Scientist: The surface this minibinder covers is mostly loops, with a few helical patches, on a probable molybdenum cofactor guanylyltransferase from Desulfobacterales.

Target: MHNIKSGIAKDTVCKNDRPNITDGDLCSVKCSAVIIAGGLNSRMGGKNKAFLKIGNKTIIERLLDTLYSIFDDIVLVTRKPELYEHYSVRIVTDIFDDRSSLTGIHSGLYHAENPFAFVAPCDAPFLQKAFIKMIIESISPENDVIIPHHDGYYEPLCAAYSKRCLPKIEAQLNSKNYRIFDFFDTVNVKEIGSEAIRSVDPDMLSFFNVNTPDTLARSIKVLEEKGYC

Starting binder: EELYPIENLPGGDYYLTEEELKQFLRLFREWLKENGYDDIPDEELDPEEAMEYFVDRVLRQVSPEEREELIRRFGLRKR

Colleague: Every structure and outcome here is computed rather than measured, with effects drawn from comparing modelled interfaces. Each mutant is built on and judged against the baseline, the best design so far.

Scientist: Take N35→M + E49→Y + V58→I. Binder N35 rests on target T212, E49 contacts target L40 and hydrogen-bonds to its backbone, and V58 has no steady partner. Does this mutant bind less or more avidly?

Colleague: Far more avidly, by prediction, so it becomes the baseline. Y49 keeps the backbone bond and adds target G39, M35 adds target P213, and I58 reaches target N211. Larger side chains probably fill the interface better, though none earns the credit alone.

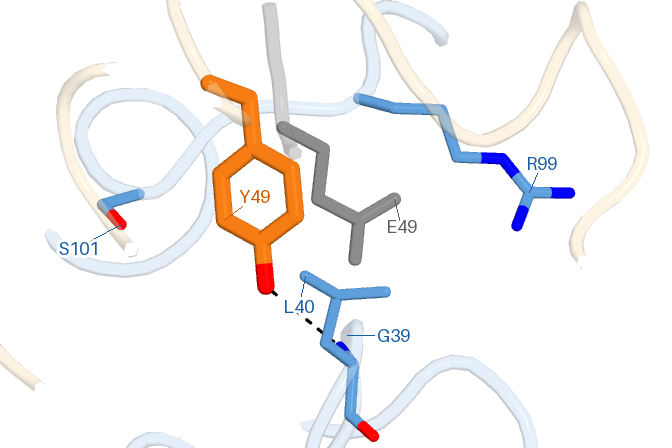
E49→Y near target G39, L40, R99 and S101, with the old side chain gray, the new orange and the target blue. Throughout, dashed lines are the polar contacts of just the one model drawn; the text goes by what most predictions agree on, which may be fewer bonds.

Scientist: In binder helix 2, E52 hydrogen-bonds to target S101, while R60 lies against target Y153 and salt-bridges E155. Would E52→Q + R60→E hurt binding?

Colleague: Yes, it's predicted to hurt badly, and no reliable pose emerges. Placing a carboxylate beside target E155 plausibly turns attraction into repulsion.

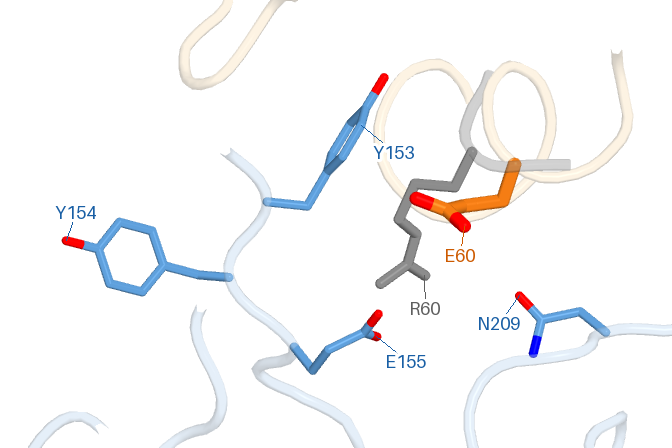
R60→E overlaid on the baseline pose, near target Y153 and E155.

Scientist: Binder Y49 covers target G39 and L40, and Q61 hydrogen-bonds to target N209 and the F207 backbone. Is Y49→F + Q61→M the better binder?

Colleague: No, predicted far worse. F49 keeps that packing and M61 meets target F208 and N209, but their side chains cannot make the old hydrogen bonds. Binder E7 also loses its salt bridge to target R179. Which loss matters is unclear.

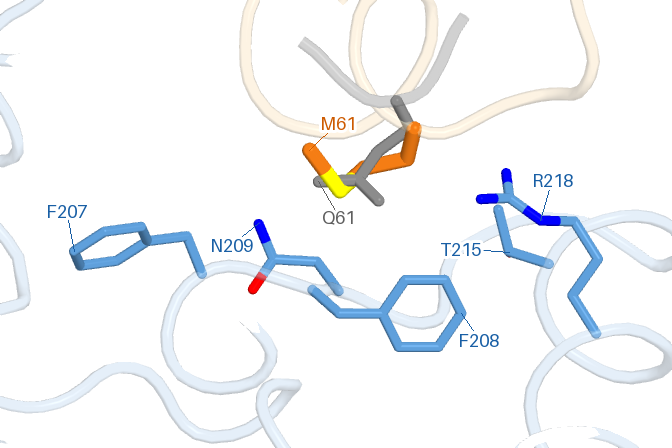
Q61→M near target F207, F208 and N209.

Scientist: Binder N8 bonds to the backbone of target Y154, and D38 to those of R43 and G46. L32 grazes target L40, and R67 bonds to target Y153. How does N8→Y + L32→R + D38→N + R67→Y affect the favourability of binding?

Colleague: It goes down sharply in the model, leaving the placement uncertain. Tyrosine may not fit where asparagine reads the backbone, and R32 may put charge beside a nonpolar patch.

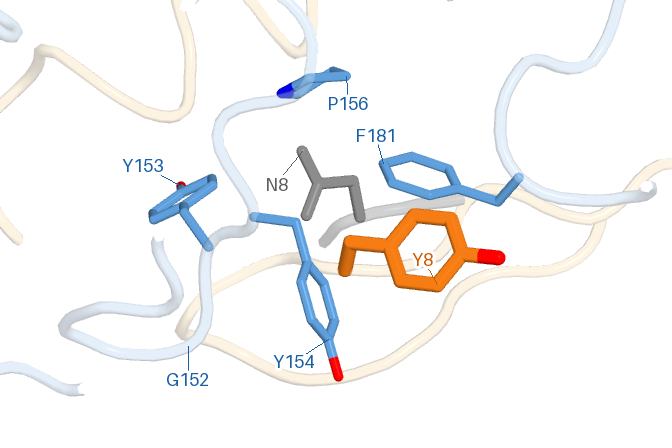
N8→Y overlaid on the baseline pose, near target Y154 and F181.

Scientist: Binder P10 sits against target G152 and Y153, and E52 bonds to target S101. Assess whether P10→W + E52→Y damages binding.

Colleague: It does; predicted binding suffers greatly. W10 moves to target F181, Y52 only brushes target S101 and L157, and binder N8 lets go of target Y154. The rings seem too bulky to preserve the fit.

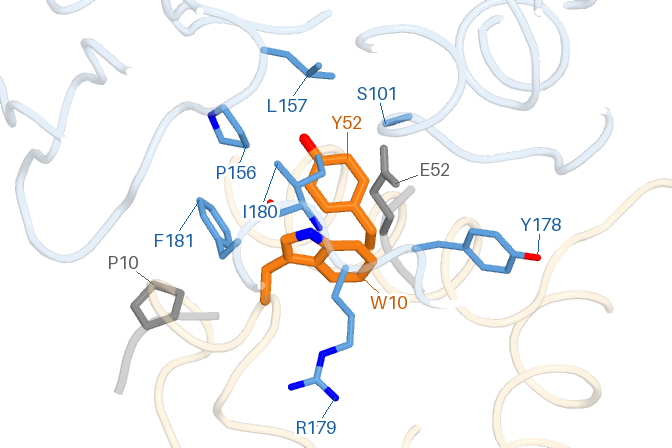
P10→W + E52→Y near target S101, L157 and F181.

Scientist: Binder loop residues D39 and P41 only skim target R43. Does D39→E + P41→F bind less or more avidly?

Colleague: Much less avidly, the model says. E39 stays peripheral and F41 reaches target L40, but binder W31 and M35 lose target T212, and E44 loses its salt bridge to target R99. Removing a rigid proline may reshape the loop.

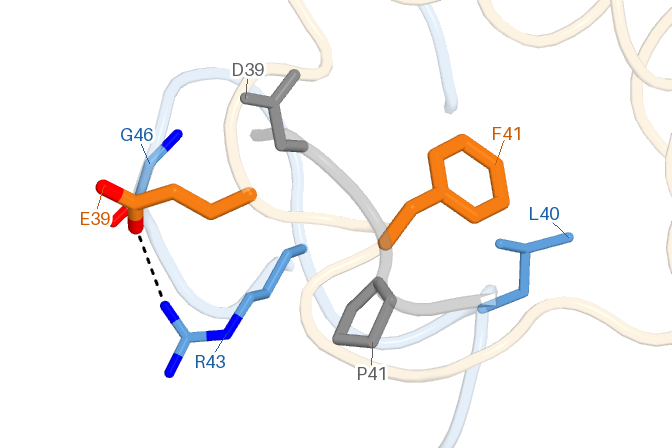
D39→E + P41→F near target L40, R43 and G46.

Scientist: Binder Y37 nestles against target L40 and M44 and bonds to K49 and the N211 backbone. R57 salt-bridges target D123, and L59 grazes target Y153. Would Y37→R + R57→K + L59→H hurt?

Colleague: Yes, severely by prediction, with no dependable pose. R37 would bring positive charge near target K49, and lysine may not reproduce arginine's spread of hydrogen bonds.

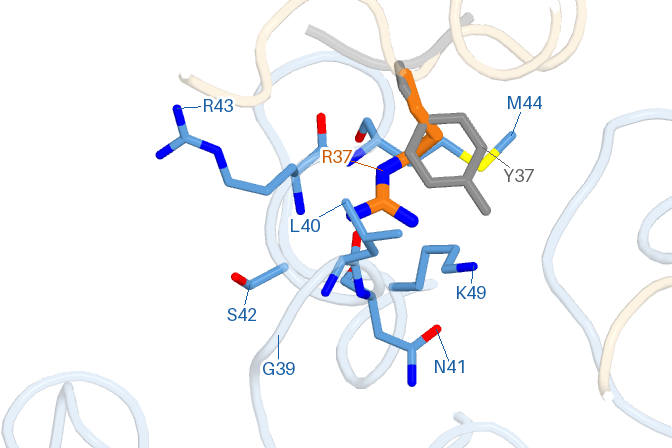
Y37→R overlaid on the baseline pose, near target L40, M44 and K49.

Scientist: Binder M35 covers target T212 and P213. Salt bridges join E44 to target R43 and R99, E48 to target R179, and R60 to target E155. Is M35→G + E44→R + E48→Q + R60→W better?

Colleague: No, predicted far worse, and the model cannot place it confidently. Removing those charge pairs and setting R44 against target arginines probably both contribute.

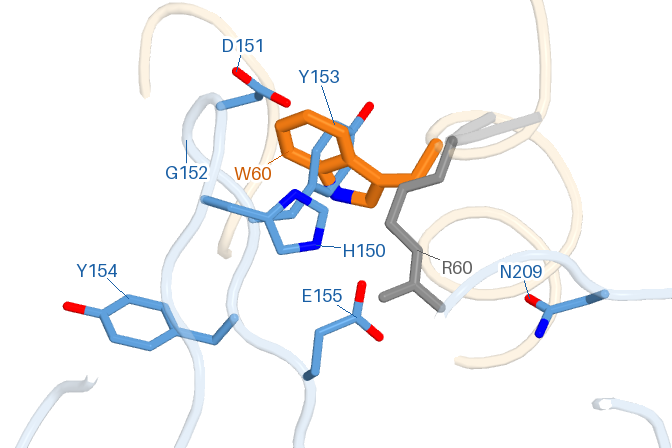
R60→W overlaid on the baseline pose, near target Y153 and E155.

Scientist: Binder D56 lightly touches target P156 and N209, while Q61 bonds to target F207, N209 and R218. What does D56→N + Q61→S do to the favourability of binding?

Colleague: It's predicted to go up, making this the baseline. N56 grazes target P156, S61 grazes target N209 and R218, and binder R57 now bonds to N209 through its own backbone. These contacts don't explain the gain, but Q61's hydrogen bonds look dispensable.

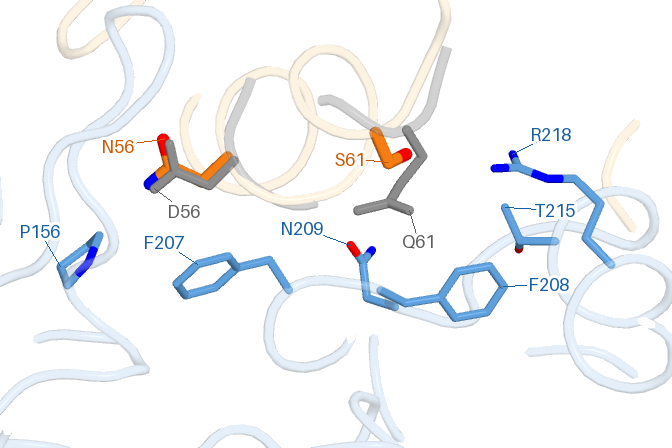
D56→N + Q61→S near target P156, N209 and R218.

Scientist: Binder G36 and D38 bond backbone to backbone with target G45 and R43, and I40 leans on target L40. Does G36→T + D38→Q + I40→W damage binding?

Colleague: It does; computed binding suffers heavily. T36 keeps its bond, Q38 merely rests against target R43, and W40 finds no steady partner. Binder M35 also loses target T212 and P213. This loop probably has little room for extra bulk.

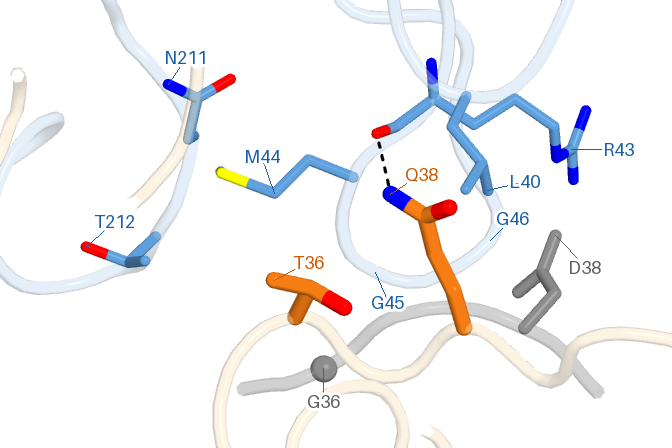
G36→T + D38→Q near target R43, G45 and T212.

Scientist: Binder Y37 contacts target L40, R43, M44 and N211, whereas E48 now hardly reaches target Y178 and R179. Is Y37→K + E48→K less or more avid?

Colleague: Predicted far less avid. K37 touches target M44 and bonds to the R43 and N211 backbones, but loses L40 and sits near target K49. K48 makes no stable contact. Lost aromatic packing and charge repulsion are likely causes.

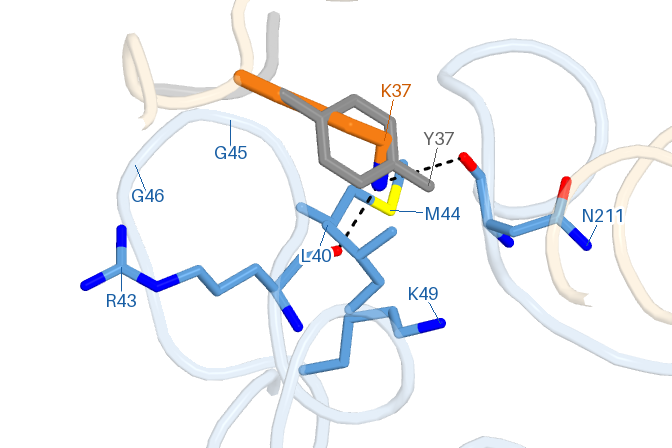
Y37→K near target L40, M44, K49 and N211.

Scientist: Binder M35 lies on target T212 and P213, and E43 skims target R99. E44 pairs with target R43 and R99, and R57 with target D123. Would M35→K + E43→D + E44→K + R57→Q hurt?

Colleague: Yes, it's expected to hurt greatly, and the pose is unresolved. Reversing the charge at 44 and neutralizing 57 probably breaks salt bridges at separate sites.

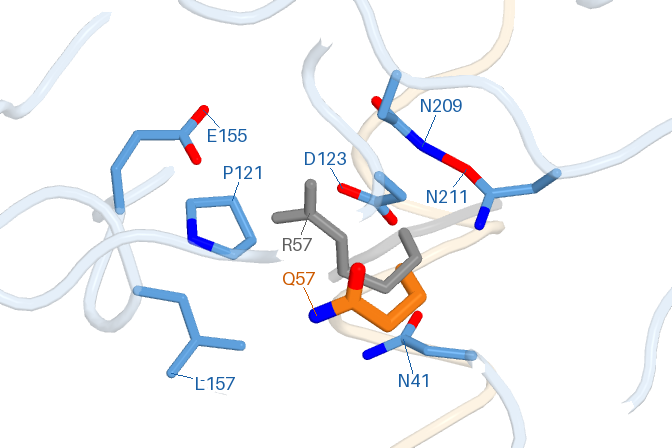
R57→Q overlaid on the baseline pose, near target P121, D123 and N209.

Scientist: Binder Y49 holds target G39 and L40, and E52 touches target S101 and I180. Is Y49→P + E52→D the better binder?

Colleague: No, predicted worse. The pose shifts, taking P49 to target R79, R99 and S100, while D52 bonds to target S101. Binder P10 loses target G152. Proline may disturb helix 2, and the new contacts apparently don't repay the lost ones.

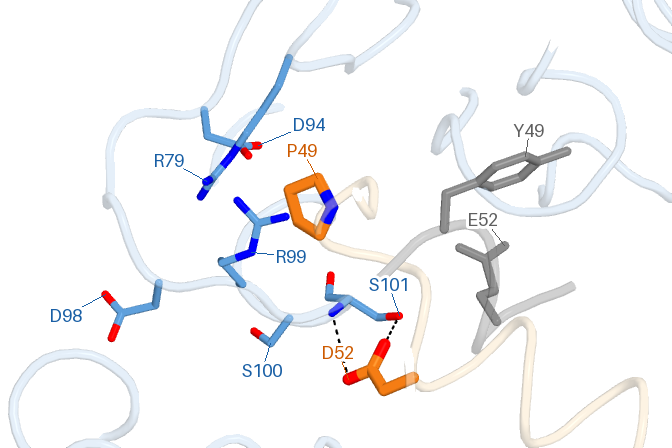
Y49→P + E52→D near target R79, R99, S100 and S101.

Scientist: Consider M35→N + E44→D + E48→A + E52→Q. M35 covers target T212 and P213, E44 pairs with target R43 and R99, E48 skims target Y178 and R179, and E52 meets target S101 and I180. How is favourability affected?

Colleague: It goes up in the prediction, and this becomes the baseline. Q52 adds bonds to the target S101 and Y178 backbones, and A48 settles against Y178. D44 keeps both salt bridges, and the restored N35 touches only target T212. Glutamine can donate hydrogen bonds where glutamate cannot, which may help. Its presence here also points to R60→E as the culprit in the earlier pairing.

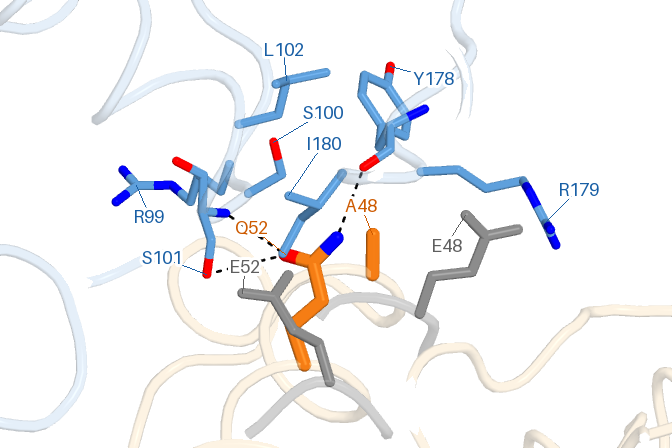
E48→A + E52→Q near target S101, Y178 and I180.

Scientist: Binder E43's backbone bonds to target R99, Y49 holds target L40, Q52 links target S101 and Y178, and R60 engages target Y153, E155, F207 and N209. Assess whether E43→N + Y49→H + Q52→R + R60→S damages binding.

Colleague: It does; modelled binding suffers badly, with no trustworthy pose. Serine cannot replace the R60 salt bridge, and R52 may crowd its site, though neither effect is isolated.

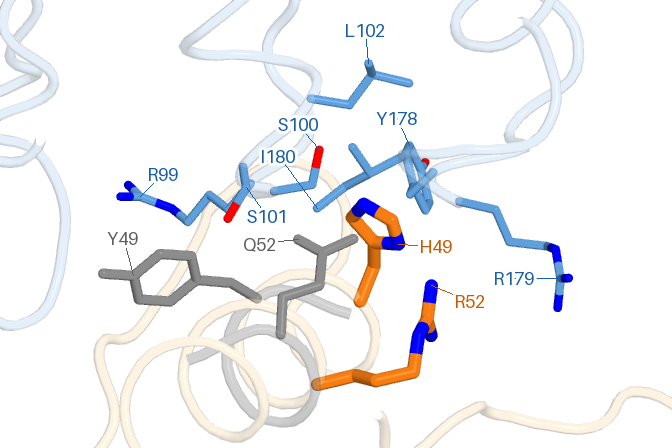
Y49→H + Q52→R overlaid on the baseline pose, near target S100, S101 and Y178.

Scientist: Which design comes out best?

Colleague: The one carrying E44→D + E48→A + E49→Y + E52→Q + D56→N + V58→I + Q61→S. It has a confidently modelled interface and is predicted to bind far better than the start.

Final binder: EELYPIENLPGGDYYLTEEELKQFLRLFREWLKENGYDDIPDEDLDPAYAMQYFVNRILRSVSPEEREELIRRFGLRKR

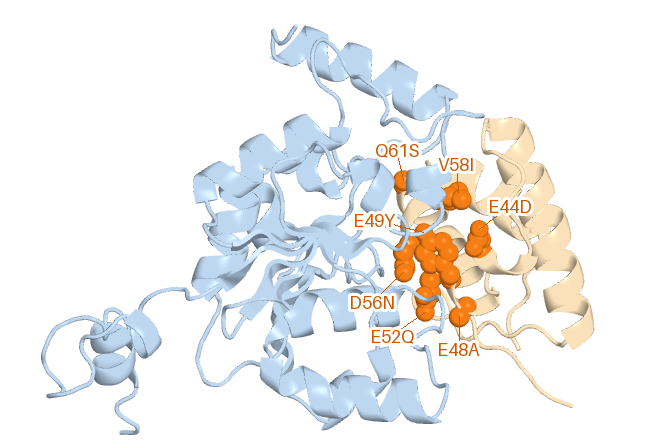
The final complex, with the target pale blue, the binder pale orange and side chains that differ from the start as orange spheres.

Scientist: What does this target want from a binder?

Colleague: The predictions favor nonpolar packing around target L40, with binder tyrosines at 37 and 49 that also hydrogen-bond to the target backbone. They favor matched charges: an acid at binder 44 for target R43 and R99, and arginines at 57 and 60 for target D123 and E155. Glutamine at binder 52 and alanine at 48 suit the target S101 and Y178 patch, while binder N8 and P10 fit the target loop around Y153.

They disfavor reversing those charges, positive residues at binder 37, proline at 49, and bulky rings at loop positions 8, 10, 40 and 41. Because the changes come in groups, each single-position preference remains an inference.